# Mutations in a nanobody designed against profilin

A glutamine near the N terminus of the target, the actin-binding protein profilin, lay between the starting nanobody's CDR1 and CDR3 loops, on a site formed by helices. All structures and outcomes here were computed predictions, not laboratory measurements.

Target sequence: MNQIQVLLHTALIDSGHIEKCGLLIRDTSEIKTTSVGYKLEQSDVDTLVNAFNQPTALRKKGLYFNEVYYTCIRADNESIYAKENNRGLILIKTKVYILFGTFNDRMNPAIAIEAIEKLGDYFKAKEQQ

Starting nanobody: QVQLQESGGGLVQAGGSLRLSCTTSGFTSDILFLSWFRQAPGEEREFVGRILEINGITRYADSVKGRFTISRDNAKNTFYLQMNSLKTEDTAVYYCAAGALDSEGLYWGQGTQVTVSS

Predicted starting complex, target first:
């Protein structure tokens, strides 16, 4: 397990409110790392990386990710929150990365959102230096 | 060069307390987390607990939950392991290990011996 993967697990997975997560490189559409055992298809990586590029389409059509249609609940230039029933998808854009996490119907969305936003703030702060 | 140095180990009676320190130096990138591990004679090294640098979130092995607490002092580049209600089963060499943003592996200290007598 690499050091960033340990960070993702300790901050997100171990909270009990993030099911799967990952860190993607915006410029290259590459996977930096994911939570253990998560196989993320390239088409899904591309979807997440490009989600912030078409805000009108995002708000109107939502996101098709991992064979699920998520409805956009909230979006601004740095964050996206989308849901399908009681499952959710959260994206945070930083200068270098897309940080994302999912939650299922047994998880608290507010806790999930707070956890991933706090980790996103760390990456944003490091990028300012 | 990166160095981690544990201190504070020793002999303590069961039910007692001990505080270990891990002083860090030489890091060129930010420390993401610090973990404590322990190794008893003839056993594999086992995870004890971890603290994240960014927000102080901690995680502990079930065997030490409620008895051990990890904390930090940024002014001294030092992390602590407070061990309370010690048991003879806690006897081991204790190691600190740090993960850094741009490293591929953990940085390890030399270890400090903790011996809990009945």

Numbering runs sequentially along each chain, without an antibody scheme. All mutations were in the nanobody, each made on the best design so far, called the reference.

## L32H and G105F

L32 in CDR1 rested against target Q3, I4 and Y122, and the G105 backbone in CDR3 hydrogen-bonded to Q3. Prediction placed L32H with G105F below the reference. No reliable pose emerged. Histidine may have suited the largely nonpolar patch poorly, or phenylalanine may have crowded the loop.

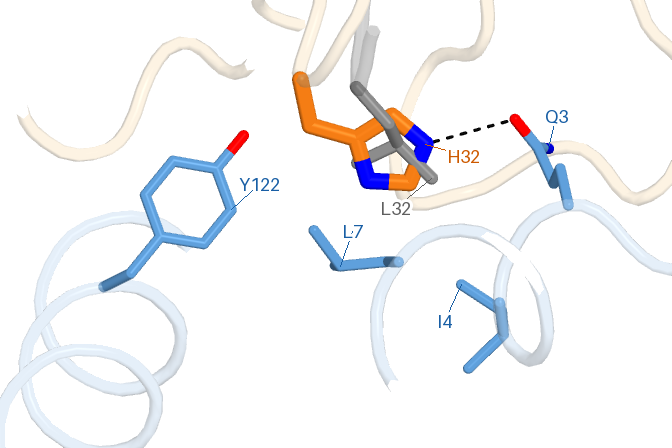
L32H, with the old side chain gray, the new one orange, and target Q3, I4, L7 and Y122 blue. Throughout, dashed lines are the polar contacts of just the one model drawn; the text follows the consensus of the predictions, so the two can differ.

## D30S and G105D

D30S removed a CDR1 salt bridge to target K126, and G105D replaced the glycine bonded to target Q3. According to the prediction, this design bound worse than the reference. Its placement was uncertain, so contacts could not explain the loss.

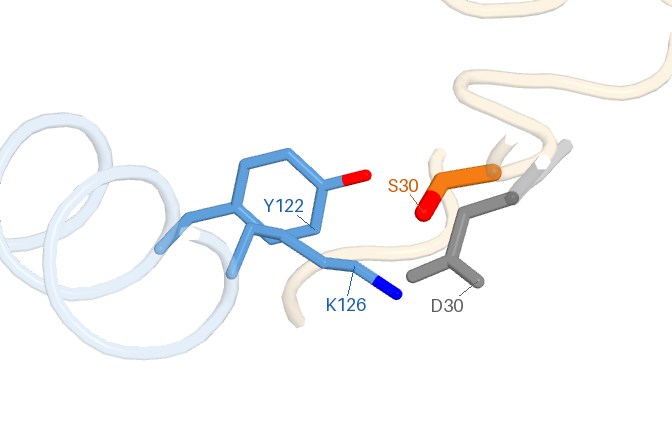
D30S beside target Y122 and K126.

## E104D

E104D shortened a CDR3 side chain that grazed target Q3. It was predicted to leave affinity about the same and was not kept. The D104 backbone hydrogen-bonded to Q3, without evident benefit.

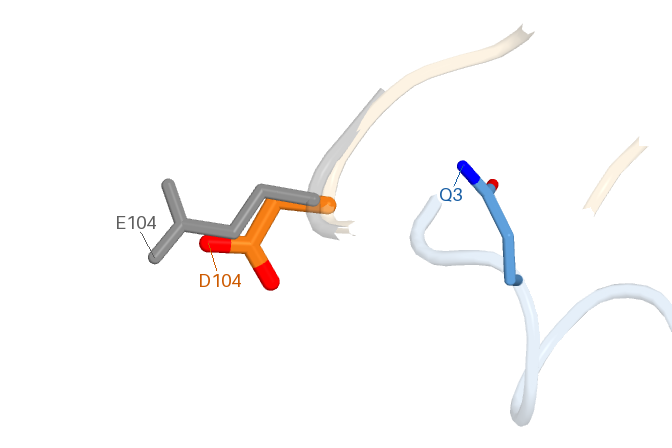
E104D beside target Q3.

## G99L

G99L added a branched side chain to a CDR3 position just brushing target Q3. Predicted affinity stood far below that of the reference. The nanobody could not be placed reliably, perhaps because the loop needed glycine's small size or flexibility.

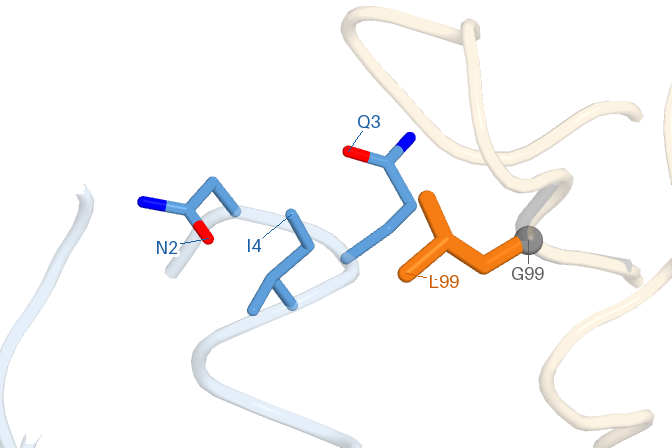
G99L overlaid on the reference pose, with target N2, Q3 and I4.

## S103R

S103 in CDR3 made only marginal contact with target Q3. Following S103R, predicted binding was enhanced, and this design became the reference. The backbones of R103, A100 and E104 now hydrogen-bonded to Q3, replacing the bond from G105, and E104 met target N2. The gain probably reflected a rearranged loop more than arginine's charge.

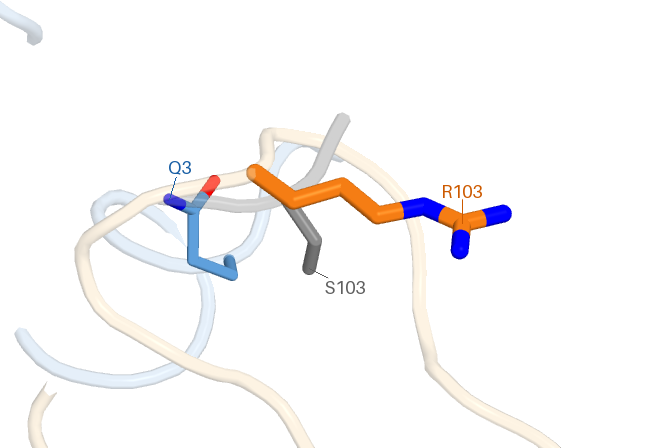
S103R beside target Q3.

## N55D and A100Y

N55 in CDR2 had no consistent contact in the reference, while the A100 backbone bonded to target Q3. Modelled binding after N55D and A100Y was far worse. No dependable pose was found. Tyrosine may have distorted CDR3, although the added charge could also have contributed.

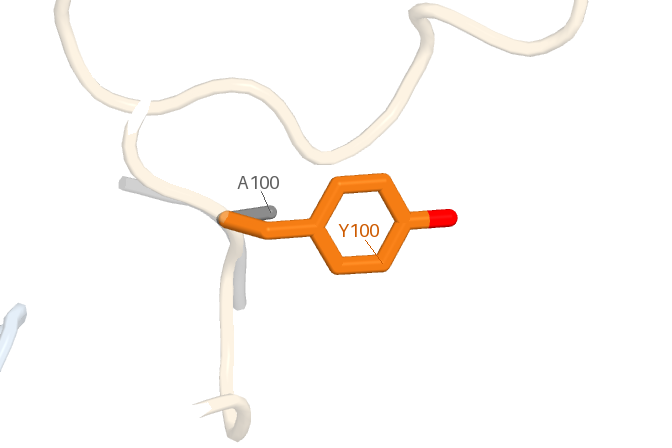
A100Y, with no target residue close enough to be drawn.

## F33Y, R59K and E104Q

F33 lay against target Q3 and V6, R59 formed a salt bridge with target D14, and E104 contacted target N2 and Q3. Prediction placed F33Y, R59K and E104Q together far below the reference. The pose became uncertain, and no single mutation could be blamed.

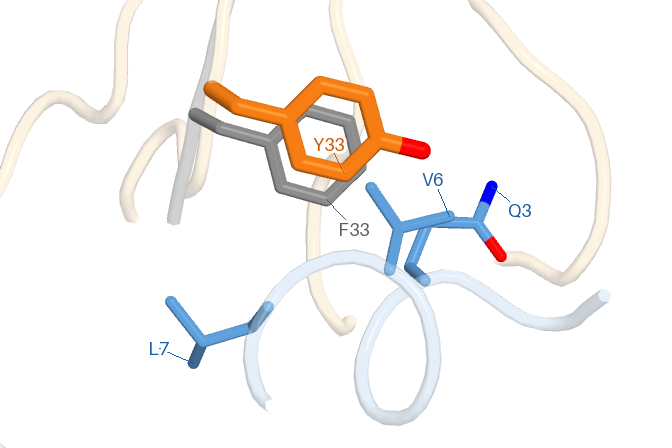
F33Y beside target Q3, V6 and L7.

## E53D, I54F and E104D

In CDR2, E53 had no lasting contact and I54 touched only target Y122, while E104 in CDR3 contacted target N2 and Q3. With E53D, I54F and E104D, the design was predicted to bind better and became the reference.

F54 reached target L7, A11, K118, L119 and Y122, D53 hydrogen-bonded to Y122, and D104 kept only faint contacts. The aromatic ring plausibly filled a hydrophobic groove between the helices, though its contribution was not isolated.

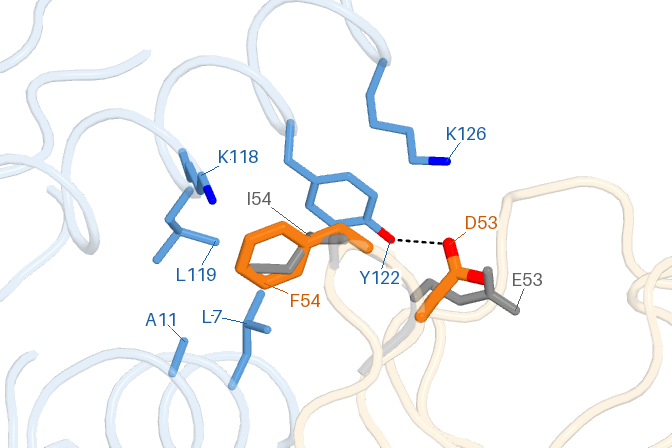
I54F and E53D with target L7, A11, K118, L119, Y122 and K126.

## D30S, F33Y and F54I

D30 paired with target K126, F33 covered target Q3 and V6, and F54 occupied the groove. Incorporating D30S, F33Y and F54I was predicted to reduce affinity sharply. S30 hydrogen-bonded to K126 and Y33 kept the same partners, but I54 did not reach target L7 and A11, and CDR3's bonds to Q3 shifted. Poorer filling of the groove was one likely cause.

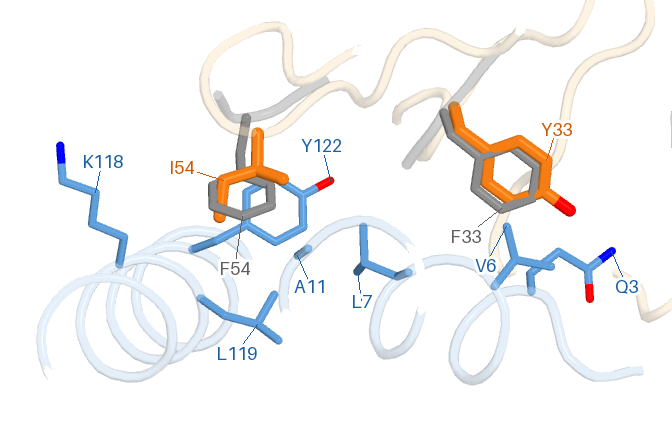
F54I and F33Y with target Q3, V6, L7, A11, K118, L119 and Y122.

## R50L and L52Y

In CDR2, R50 lay over target V6 and T10, and L52 over target L7, T10 and A11. Computed affinity after R50L and L52Y stood far below that of the reference. No clear binding mode remained. Tyrosine may have been too large, or leucine too short and nonpolar to replace arginine.

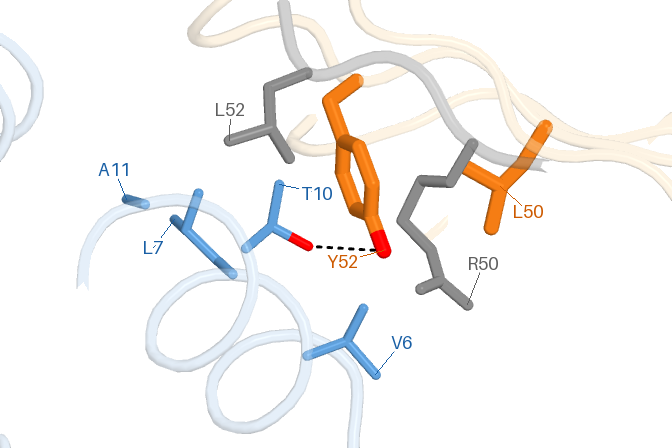
L52Y and R50L with target V6, L7, T10 and A11.

## D30S

D30S alone removed the carboxylate paired with target K126. Predicted binding was essentially unaltered, and the reference kept D30. Serine still touched and hydrogen-bonded to K126, so the salt bridge appeared dispensable. This pointed to the accompanying mutations in the earlier losses involving D30S.

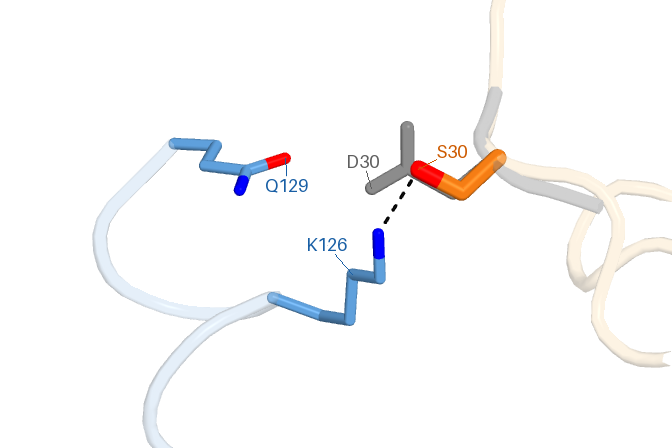
D30S beside target K126 and Q129.

## D102E and R103D

D102 had no stable contact, and R103 bonded to target Q3 through its backbone. Modelled binding after D102E and R103D was better than that of the reference, and both were kept. D103 retained the bond, the L101 backbone added another and E102 grazed Q3, while D53 lost its bond to target Y122. Since a charge reversal was tolerated, loop shape again seemed the likelier explanation.

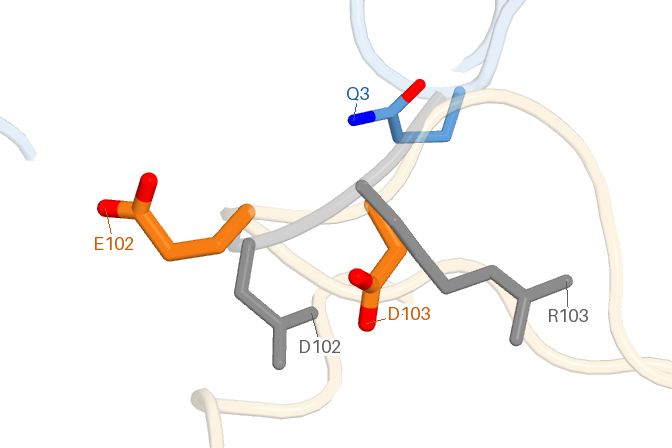
R103D and D102E beside target Q3.

## I57V

I57V trimmed a CDR2 residue with no persistent target contact. Prediction placed this design above the reference, which it replaced. V57 lightly touched target T10, and D30 gained a hydrogen bond to target Y122. The effect may have been indirect, as valine's own contact explained little.

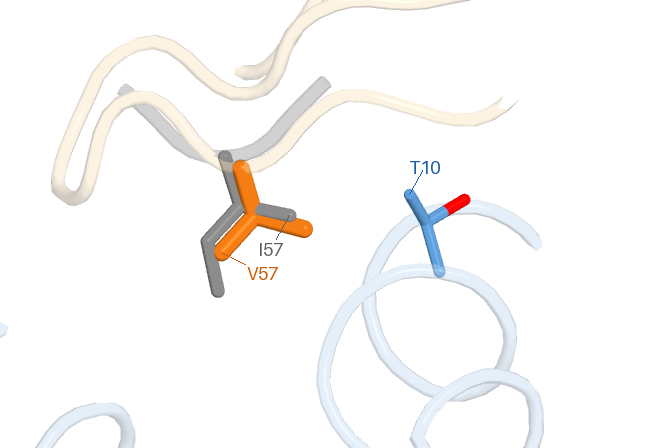
I57V beside target T10.

## F54E

F54E replaced the ring lying among target L7, A11, K118, L119 and Y122. According to the prediction, the design bound far worse than the reference. It had no trustworthy pose. Burying a carboxylate among nonpolar groups was probably too costly, even with K118 nearby.

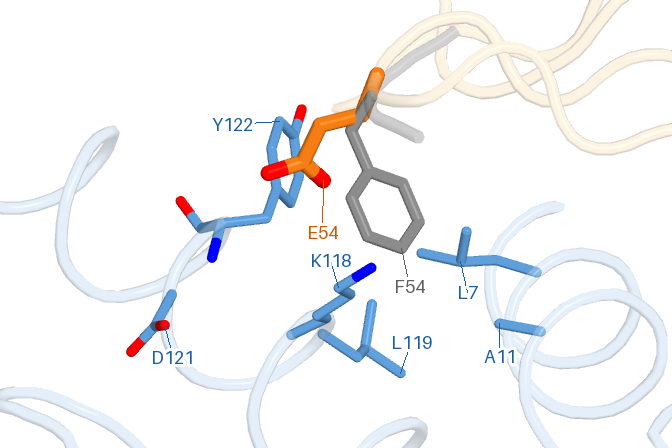
F54E overlaid on the reference pose, with target L7, A11, K118, L119, D121 and Y122.

## E102D and D104E

E102D and D104E restored the original acids at two positions that skimmed target Q3. They were predicted to change affinity little and were not kept. Both contacts stayed marginal, suggesting that these positions had contributed little to the earlier gains.

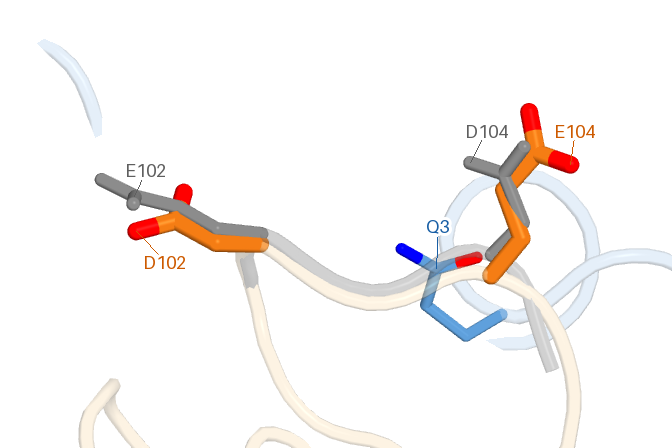
D104E and E102D beside target Q3.

## D103L, D104S and G105I

The D103 backbone bonded to target Q3, which D104 and G105 only brushed. Predicted affinity after D103L, D104S and G105I stood far below that of the reference. The pose was unresolved. Two bulky hydrophobic residues, one replacing glycine, may have disrupted the loop's shape.

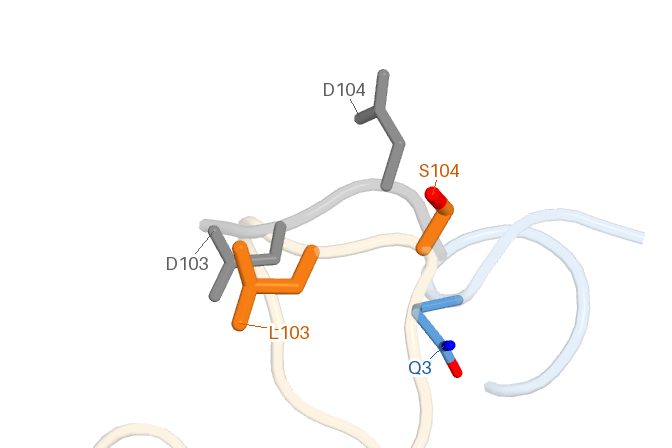
D104S and D103L beside target Q3.

## T58A and D103A

T58 in CDR2 had no regular target contact, whereas D103 bonded to target Q3. Following T58A and D103A, predicted binding was reduced. A103 lost that backbone bond, D30 its bond to target Y122, L32 its contact with target L7, and L101 its contact with target K126. Aspartate may have steadied CDR3, although an effect of T58A could not be excluded.

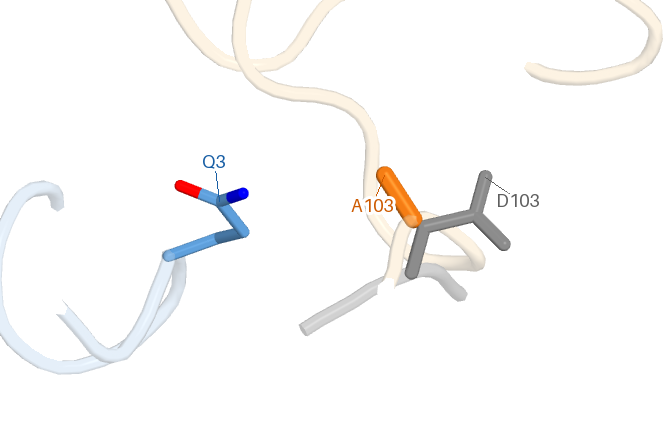
D103A beside target Q3.

## R50H and D104S

R50 contacted target V6 and now hydrogen-bonded to target T10, while D104 scarcely reached target Q3. Modelled binding after R50H and D104S was far worse than that of the reference. No reliable placement was obtained. Losing arginine's reach seemed the likelier cause, but neither mutation was tested alone.

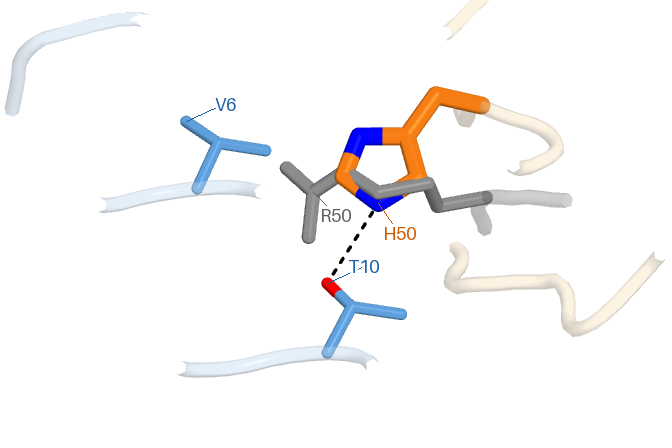
R50H beside target V6 and T10.

## The design carrying E53D, I54F, I57V, D102E, S103D and E104D

The best design overall carried these six mutations. It had a confidently modelled interface and was predicted to bind far better than the starting nanobody.

Final sequence: QVQLQESGGGLVQAGGSLRLSCTTSGFTSDILFLSWFRQAPGEEREFVGRILDFNGVTRYADSVKGRFTISRDNAKNTFYLQMNSLKTEDTAVYYCAAGALEDDGLYWGQGTQVTVSS

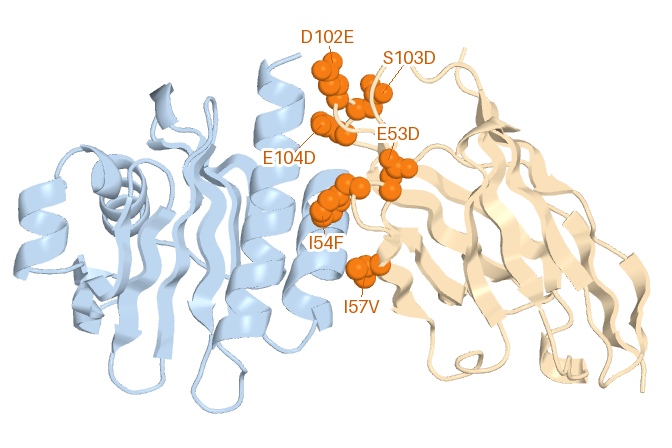
The final complex, with profilin pale blue, the nanobody pale orange and side chains differing from the start as orange spheres.

The predictions favored an aromatic side chain at nanobody position 54, spanning the groove from target L7 and A11 to L119 and Y122. They also favored a CDR3 that held target Q3 through the backbones of A100, L101 and D103, with glycines retained at 99 and 105. Hydrophobic L32, F33 and L52 covered the target's N-terminal helix, while R50 and R59 reached target T10 and D14. Position 30 accepted aspartate or serine opposite target K126, and positions 102 and 104 accepted either acid.

The predictions clearly disfavored an acid at 54 and bulk at 99. Evidence from combined mutations also argued, less firmly, against enlarging 52, 100 or 105, making 103 nonpolar, adding polarity at 32 or 33, and replacing R50 or R59.